# A minibinder against carbon monoxide dehydrogenase subunit G

The binder covers a surface of carbon monoxide dehydrogenase subunit G, from Sphingosinicella, made of one helix face and several neighboring loops. The helix presents small alanines between polar and charged residues, while the loops are rich in glycine and proline. The 89-residue minibinder meets this surface mainly with its third and fourth helices.

Target sequence: MTGGHSIACSGKVRVAADADTVWGLIGDLRSMAIMEGVVERLEVDGDGEGAIRRLFLPGGAVVTEAIVRYNRAARSYTYRIIARGPLPFDNYVGTASVTPDGDACVLTWEARADPLIEPADVRAAIQANIDHVLRVVSARFAPGA

Starting binder sequence: EEEEEEEFIELYYKAIKLLEDDDFLEFFKDALKNVTKKQKERLYWAFFVLLIEVVDDDDDDDDDDKEKIKYRIREMMKKLYNKLFIKKQ

Predicted starting complex, target first:
């Protein structure tokens, strides 16, 4: 039985580069490009499915993620937060995917979680992170960049 | 209650105002003396959202004011984290 406060966040952006080019960034689990300025340091053990990422937040807080599905052909991966540190939510699952769209592609980021504090505050933080990633990737491949 | 929400809003605005003060860490320590653990946790995440917004801000320039604000937000988050998660161990 789920609590009545599970939340879902998502976002999409069309990126002016082909899917393989954008996947080269998104599928690189060791890249800091999409989290620069927010996460201070990243450590990654392993590759693909089964990899563990440790994200170091301001003040020394550590969030640990496990990659639970990594599909190179589908250009998609799913991760769970297995050690939330100071994050005010449980049972986080996130999915990133890159889908071809002619000469361009669509980057989709989805997340679900169970809030431990006011759901609106949790939704705002998760959505802000998604929007940040979409903006960084979109800007990186914008025409004339 | 609505009184708790009003108290948090006042705390948040006080903390935001301190970002502009060169002695913000000393004043921040005083501001936190009488706040609850719940208010501290909520404040940490409000600053997390603020940090993202500042990082995402349209970059007219790489001016020093933006870098100063990001630094101060991170330092306030560090103070909040130390009071919430390290001492209680």
């Amino acid at each position: 039985m789920t609590g009545g406060h599970s939340i879902a966040c998502s976002g999409k952006v069309r990126v002016a580069a082909d899917a393989d080019t954008v996947w080269g960034l998104i599928g690189d689990l060791r890249s800091m490009a999409i989290m620069e300025g927010v996460v201070e340091r990243l450590e990654v053990d392993g590759d693909g499915e089964g990899a563990i990422r440790r994200l170091f937040l301001p003040g020394g807080a550590v969030v640990t993620e496990a990659i639970v599905r990594y599909n190179r052909a589908a250009r998609s991966y799913t991760y769970r937060i297995i050690a939330r540190g100071p994050l005010p939510f449980d049972n986080y699952v996130g999915t990133a995917s890159v889908t071809p769209d002619g000469d361009a592609c669509v980057l989709t980021w989805e997340a679900r979680a169970d809030p431990l504090i006011e759901p609106a505050d949790v939704r705002a933080a998760i959505q802000a992170n998604i929007d940040h990633v979409l903006r960084v990737v979109s800007a990186r491949f914008a025409p004339g960049a | 209650e609505e009184e708790e929400e009003e108290e948090f809003i006042e705390l948040y605005y006080k903390a935001i105002k301190l970002l502009e003060d060169d002695d913000f860490l000393e004043f921040f320590k005083d501001a936190l003396k009488n706040v609850t653990k719940k208010q501290k946790e909520r404040l940490y995440w409000a600053f997390f959202v603020l940090l993202i917004e500042v990082v995402d801000d349209d970059d007219d320039d790489d001016d020093d004011d933006k870098e100063k604000i990001k630094y101060r937000i991170r330092e306030m988050m560090k103070k909040l984290y130390n009071k919430l998660f390290i001492k209680k161990q």

Every structure and outcome here reflects a prediction model's view of the interface, not a laboratory measurement. Each round makes one or more substitutions in the working design, the best so far, and is judged against it.

## The central patch and the glycine loops

In round 1, Trp45→Val is worth a look, because it greatly improves predicted binding. In the middle of binder helix 3, the tryptophan rests against the target's Leu87 and Pro88, whereas valine touches only Pro88. Binder Val49 now reaches target Ala128, although binder Tyr44 loses its hydrogen bond to the backbone of target Pro58, and binder Tyr81 leaves target Gly59.

A plausible reading is that the bulky indole keeps the two helices apart, and a compact hydrophobic side chain lets them settle together. Val45 enters the working design.

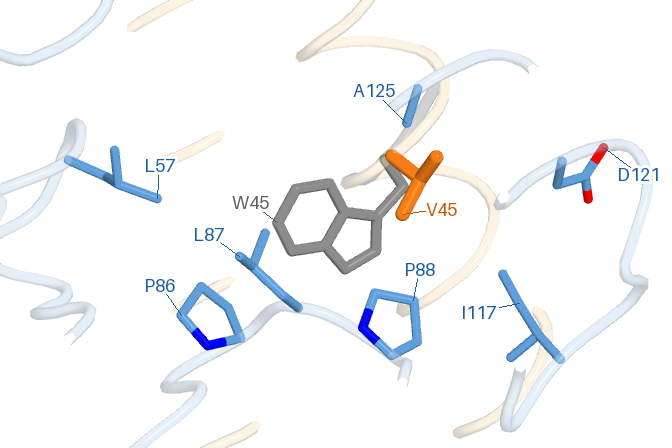
Trp45→Val near target Leu87, Pro88 and Ala125, with the old side chain gray, the new one orange and target residues blue. The close-ups each come from a single predicted structure, whose polar contacts are dashed; the text follows the consensus of the predictions, so the two can differ.

Round 2 puts Arg74→His into binder helix 4, and predicted affinity falls far below that of the working design. The arginine donates a hydrogen bond to the backbone of target Gly37 and lies against target Pro58. With histidine, the model cannot place the binder reliably. The shorter ring probably lacks the reach for that backbone contact, and Arg74 stays.

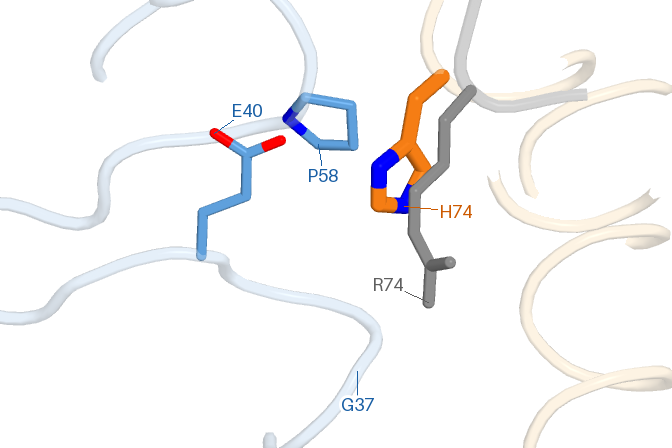
Arg74→His with target Gly37, Glu40 and Pro58.

Modeling of round 3 suggests that, with Phe48→Val, Val49→Lys, Leu51→Gln and Asn82→Asp, the binder loses much of its affinity. No dependable complex emerges. In the working design, binder Phe48 covers target Val38, Val49 meets target Ala125 and Ala128, Leu51 only grazes the target's loops, and Asn82 has no lasting contact. Shrinking the aromatic ring and putting a charge against alanines could both spoil this nonpolar patch, but their effects cannot be separated. The set is dropped.

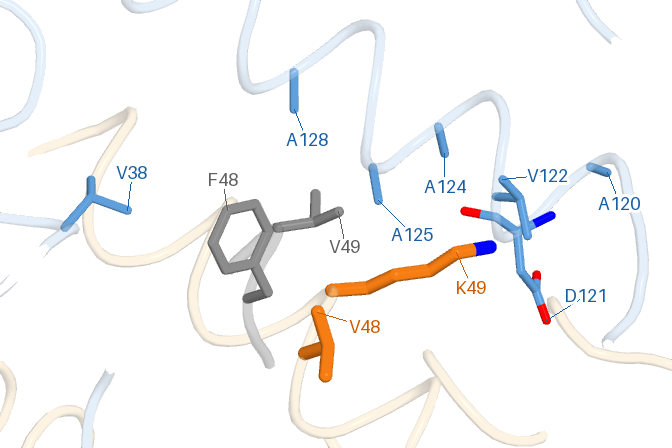
Phe48→Val and Val49→Lys, laid onto the earlier design's pose, with target Val38, Ala125 and Ala128.

Round 4 combines Asp56→Ser, Arg74→Tyr, Tyr81→Ile and Phe85→Gln, and the computed effect on binding is strongly unfavorable. The binder's position becomes uncertain. Its Asp56 normally hydrogen-bonds to target His132 and pairs with target Arg135, while its Arg74 holds the Gly37 backbone. Binder Tyr81 and Phe85 both lean on target Pro86, a ring well suited to aromatic partners. With all these contacts altered together, no single substitution takes the blame, and none is kept.

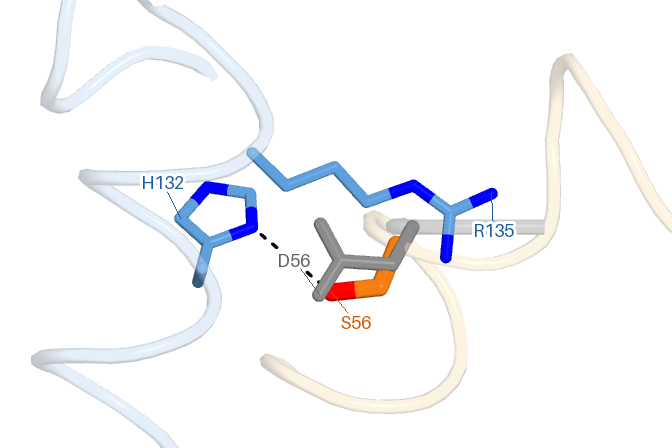
Asp56→Ser with target His132 and Arg135.

## The acidic edge and the target helix

In round 5, Lys38→Arg, Glu41→Gln, Tyr71→Lys and Leu84→Ile together push predicted binding upward. Near the start of binder helix 3, Lys38 only brushes target Ile117, but arginine settles against it and forms a salt bridge with target Glu118. Binder Gln41 keeps the glutamate's contact with Ile117 and adds target Pro88, and binder Arg42 now lies against Glu118 too. Positions 71 and 84, in binder helix 4, have no steady target contact before or after.

Offering a guanidinium group and removing a negative charge both seem suited to an edge bearing the target's Glu118 and Asp121, though neither change is tested alone. All four substitutions are carried forward.

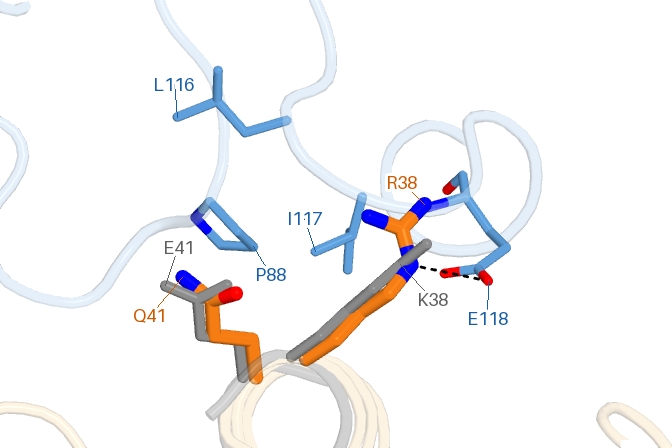
Lys38→Arg and Glu41→Gln with target Pro88, Ile117 and Glu118.

Round 6 brings Asp21→Pro, Phe24→Asn, Val45→Ile and Ile73→Ala, and the predicted verdict is a weaker binder. Isoleucine keeps the valine's contact with target Pro88 and extends to target Ile117, Asp121 and Ala125, while binder Val55 picks up target Val38. The other three positions make no lasting contact with the target.

The added contacts do not explain the decline. Replacing the hydrophobic Phe24 and Ile73 might loosen the binder's own fold, or isoleucine might crowd its site. The working design is unchanged.

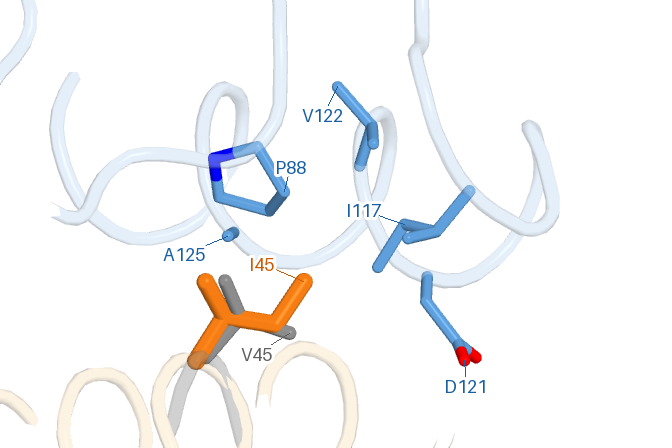
Val45→Ile with target Pro88, Ile117, Asp121 and Ala125.

In round 7, Ile52→Leu is worth a look, because it leaves predicted binding about where it is. At this helix 3 position, both isomers touch the target's Val38, Ala128, Asn129 and His132, and binder Phe48 gains a contact with Asn129. The site appears to accept either branching pattern in a hydrophobic side chain of this size. With no clear gain, Ile52 stays.

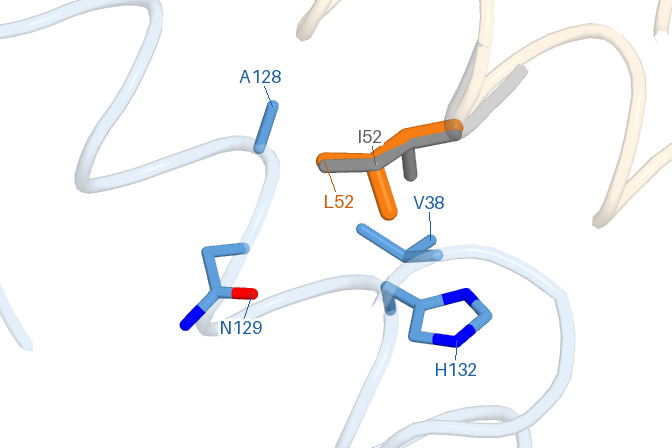
Ile52→Leu with target Val38, Ala128, Asn129 and His132.

Round 8 tests Arg38→Lys, Arg42→Tyr, Ile52→Leu and Phe85→Met, and predicted affinity drops steeply. The model finds no trustworthy arrangement. Leucine alone is tolerated at binder position 52, and Lys38 is present in earlier designs that dock, so suspicion falls on the other two. Tyrosine cannot reproduce the salt bridges from binder Arg42 to target Glu118 and Asp121, and methionine replaces the ring beside target Gly85 and Pro86. Neither is isolated here, and the variant is set aside.

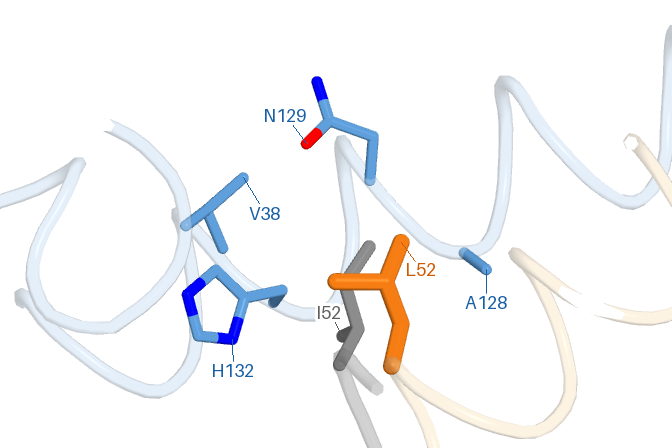
Ile52→Leu, one substitution of this set, with target Val38, Ala128, Asn129 and His132.

## Around the Pro86 loop

For round 9, modeling suggests that the binder roughly retains its affinity upon Tyr44→Phe. Either ring on binder helix 3 rests against target Pro86, and binder Phe48 again picks up target Asn129. The tyrosine's hydrogen bond to the target backbone has been absent since round 1, which may be why its hydroxyl is dispensable. The working design keeps Tyr44.

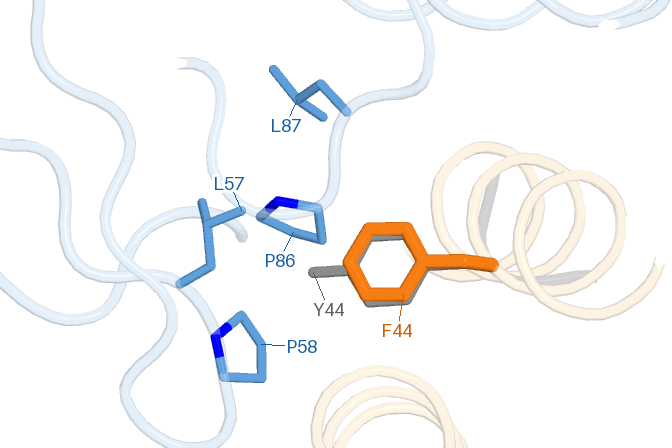
Tyr44→Phe with target Leu57, Pro58, Pro86 and Leu87.

Round 10 makes Tyr81→Lys in binder helix 4, and the predicted effect on binding is favorable. Lysine preserves the tyrosine's contacts with target Ala61 and Pro86 and adds a hydrogen bond to the backbone of target Gly59. Binder helix 3 also gains contacts: Val45 with target Ala125, Phe48 with target Asn129, and Leu51 with target Pro58.

Glycine leaves the backbone exposed, and lysine seems able to reach it with its amine while its carbon chain stands in for the ring. Lys81 joins the working design.

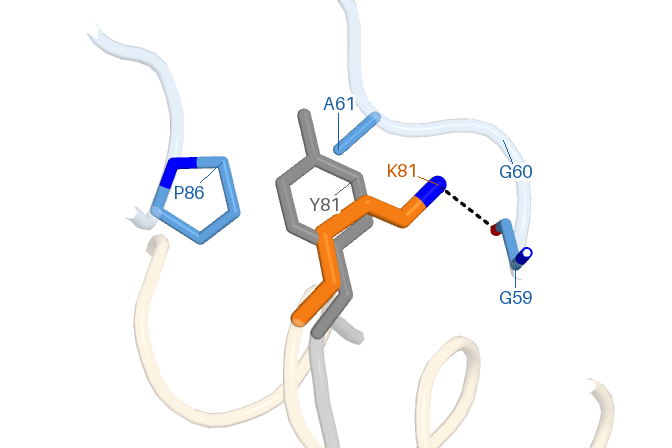
Tyr81→Lys with target Gly59, Gly60, Ala61 and Pro86.

## Along binder helix 3 and its flanks

In round 11, Asn34→Pro pushes predicted binding sharply downward. Neither residue, in the loop leading into binder helix 3, has a steady contact with the target. Yet binder Phe48 loses target Asn129, and binder Lys81 loses its hydrogen bond to target Gly59. Proline restricts the backbone, so it may shift the helices that follow and act at a distance. Asn34 is retained.

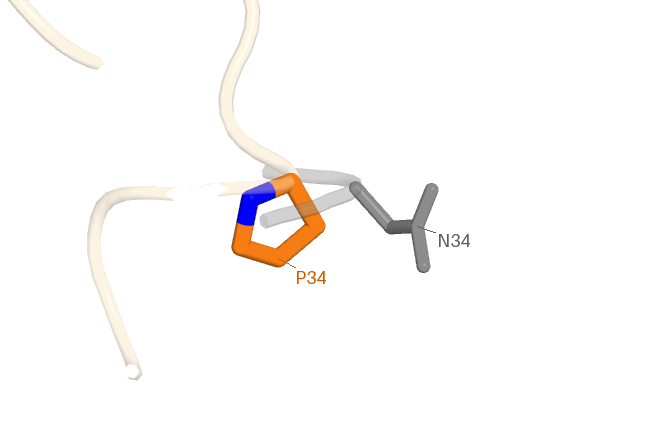
Asn34→Pro, with no target residue close enough to be drawn.

Round 12 introduces Arg42→Trp, Asp56→Glu, Met77→Glu and Lys81→Ser, and the model's verdict is a much weaker binder. It cannot settle on a docked position. Tryptophan removes the positive charge facing target Glu118 and Asp121, and Glu56 lengthens the side chain that meets target His132 and Arg135. Glu77 puts a charge where methionine covers target Pro58, and serine is probably too short to reach target Gly59. Any of these could contribute, and all are discarded.

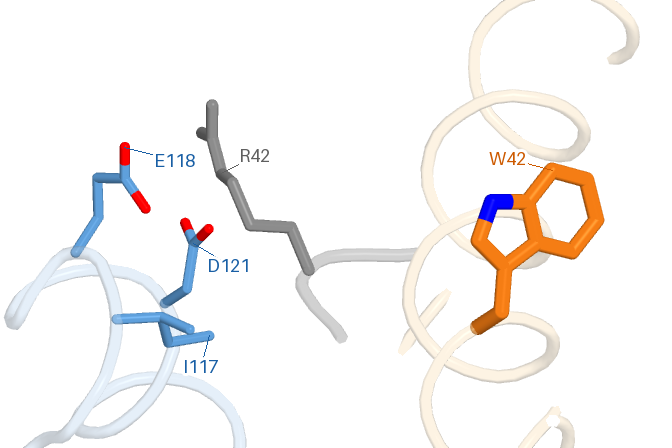
Arg42→Trp, laid onto the earlier design's pose, with target Ile117, Glu118 and Asp121.

In round 13, Ala46→Lys is worth a look, because it severely impairs predicted binding. The alanine, on binder helix 3, makes no steady target contact, yet the lysine variant has no reliable placement. Contacts offer no explanation, and the nearby target Asp121 might even seem an inviting partner. A long, charged side chain may simply not fit here, so Ala46 stays.

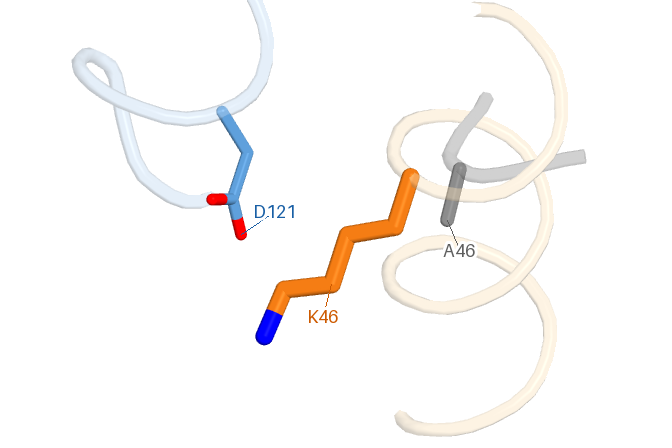
Ala46→Lys with target Asp121.

Round 14 tries Val55→Ile late in binder helix 3, and computed affinity ends up far below the working design's. Valine sits against target Gly37, and with isoleucine the complex is no longer well defined. Contact with a glycine means close approach to the backbone, which may leave no room for one more carbon. Val55 is kept.

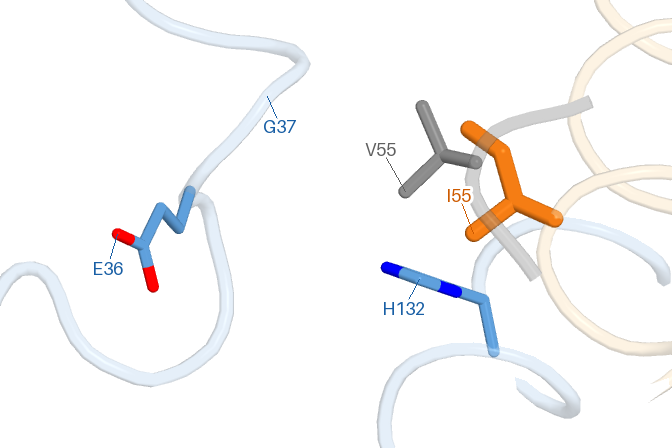
Val55→Ile with target Glu36, Gly37 and His132.

Modeling of round 15 suggests that Arg38→Tyr costs the binder much of its affinity. The arginine lies along target Ile117 and pairs with target Glu118, whereas the tyrosine variant fails to dock convincingly. Since both lysine and arginine allow a defined complex in earlier designs, this position seems to favor a flexible, positive side chain over a neutral ring. Arg38 remains.

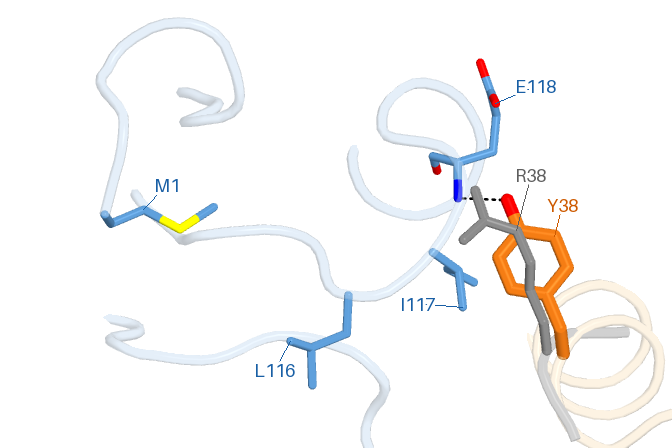
Arg38→Tyr with target Leu116, Ile117 and Glu118.

Round 16 groups Phe48→Tyr, Val49→Gly, Leu51→Asn and Phe85→Met, with a strongly unfavorable effect on predicted binding. The binder's placement is again unresolved. Tyrosine adds a hydroxyl near target Val38 and Asn129, and glycine removes the side chain facing target Ala125 and Ala128, perhaps also weakening the binder's helix. Asparagine brings polarity to target Pro58, and methionine takes away the ring by target Pro86. As in round 3, a disrupted nonpolar center is a reasonable inference, with no single culprit, and the set is rejected.

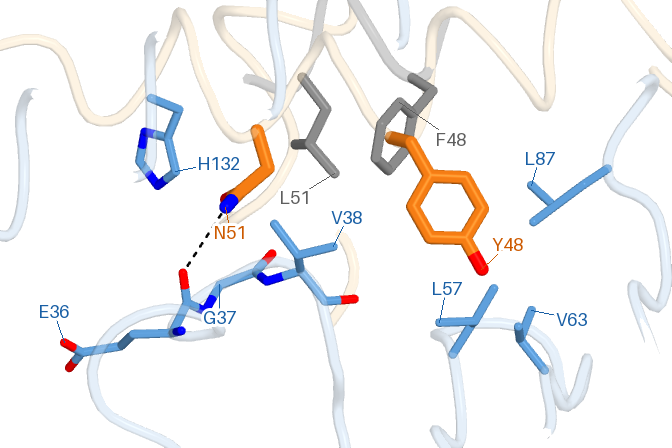
Phe48→Tyr and Leu51→Asn with target Gly37, Val38, Leu57 and Leu87.

## The charged ends of binder helix 3

In round 17, Asp56→Asn drives predicted binding far down. The aspartate hydrogen-bonds to target His132 and forms a salt bridge with target Arg135. Asparagine has nearly the same shape but no charge, and the model loses confidence in the complex. This points to the carboxylate as important, although the glutamate in round 12 does not show that any acid will do. Asp56 stays.

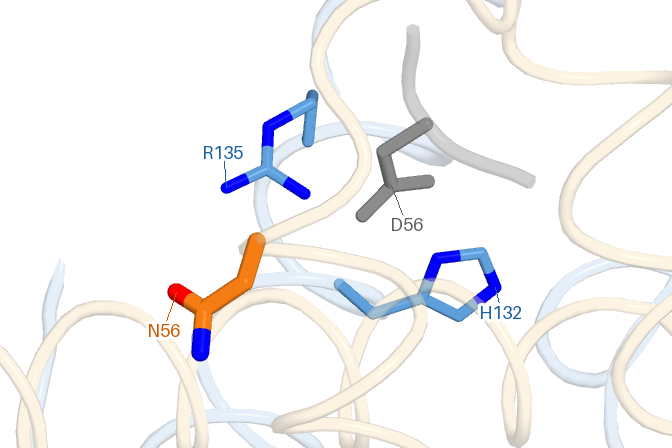
Asp56→Asn, laid onto the earlier design's pose, with target His132 and Arg135.

Round 18 makes Arg42→Lys, and the predicted verdict is a greatly weakened binder. Arginine rests against target Ile117 and bridges both Glu118 and Asp121, while the lysine variant has no dependable pose. Charge alone is evidently not enough in the model. The broad guanidinium probably spans the two acids in a way that lysine cannot, nor the aromatic rings tried earlier. Arg42 is kept.

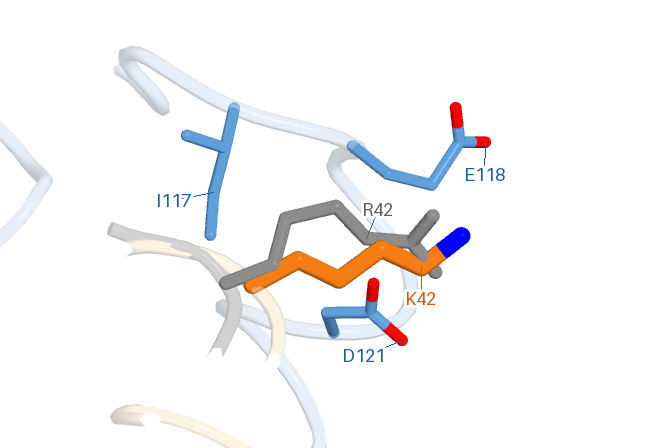
Arg42→Lys with target Ile117, Glu118 and Asp121.

## What this surface asks of a binder

The best design overall is the one from round 10, carrying Lys38→Arg, Glu41→Gln, Trp45→Val, Tyr71→Lys, Tyr81→Lys and Leu84→Ile. It is predicted to bind far better than the starting design, with a confidently modeled interface.

Final binder sequence: EEEEEEEFIELYYKAIKLLEDDDFLEFFKDALKNVTKRQKQRLYVAFFVLLIEVVDDDDDDDDDDKEKIKKRIREMMKKLKNKIFIKKQ

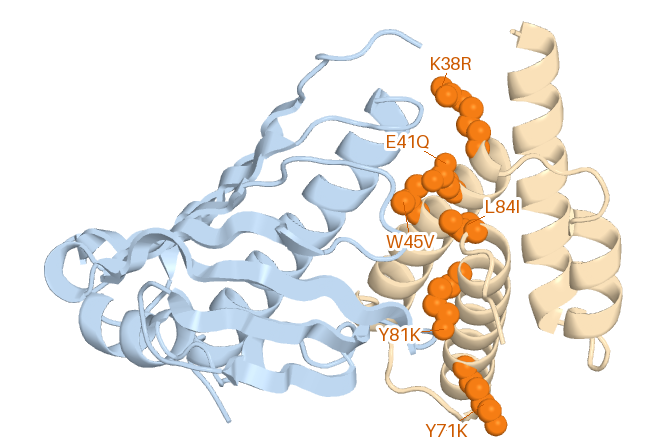
The whole final complex, with the target pale blue, the binder pale orange and side chains that differ from the start as orange spheres.

The predictions favor a nonpolar center on binder helix 3, held between oppositely charged ends. At one end, binder Arg42 meets target Glu118 and Asp121, accompanied by Arg38 and a neutral Gln41. At the other, binder Asp56 meets target His132 and Arg135. Between them, the model prefers compact valines at binder positions 45 and 55, accepts isoleucine or leucine at 52, and accepts either tyrosine or phenylalanine at 44. Binder Phe48, Val49, Leu51, Met77 and Phe85 supply further nonpolar contact, though they are changed only in groups.

On binder helix 4, the predictions favor long hydrogen-bond donors for the target's exposed backbone: Lys81 for Gly59, and Arg74 for Gly37, with a salt bridge to target Glu40 in the final model. They disfavor tryptophan at binder position 45, lysine at 46, proline at 34, tyrosine at 38 and histidine at 74. They also warn against seemingly conservative swaps at 42, 55 and 56, where this target appears to need a particular shape as well as the matching chemistry.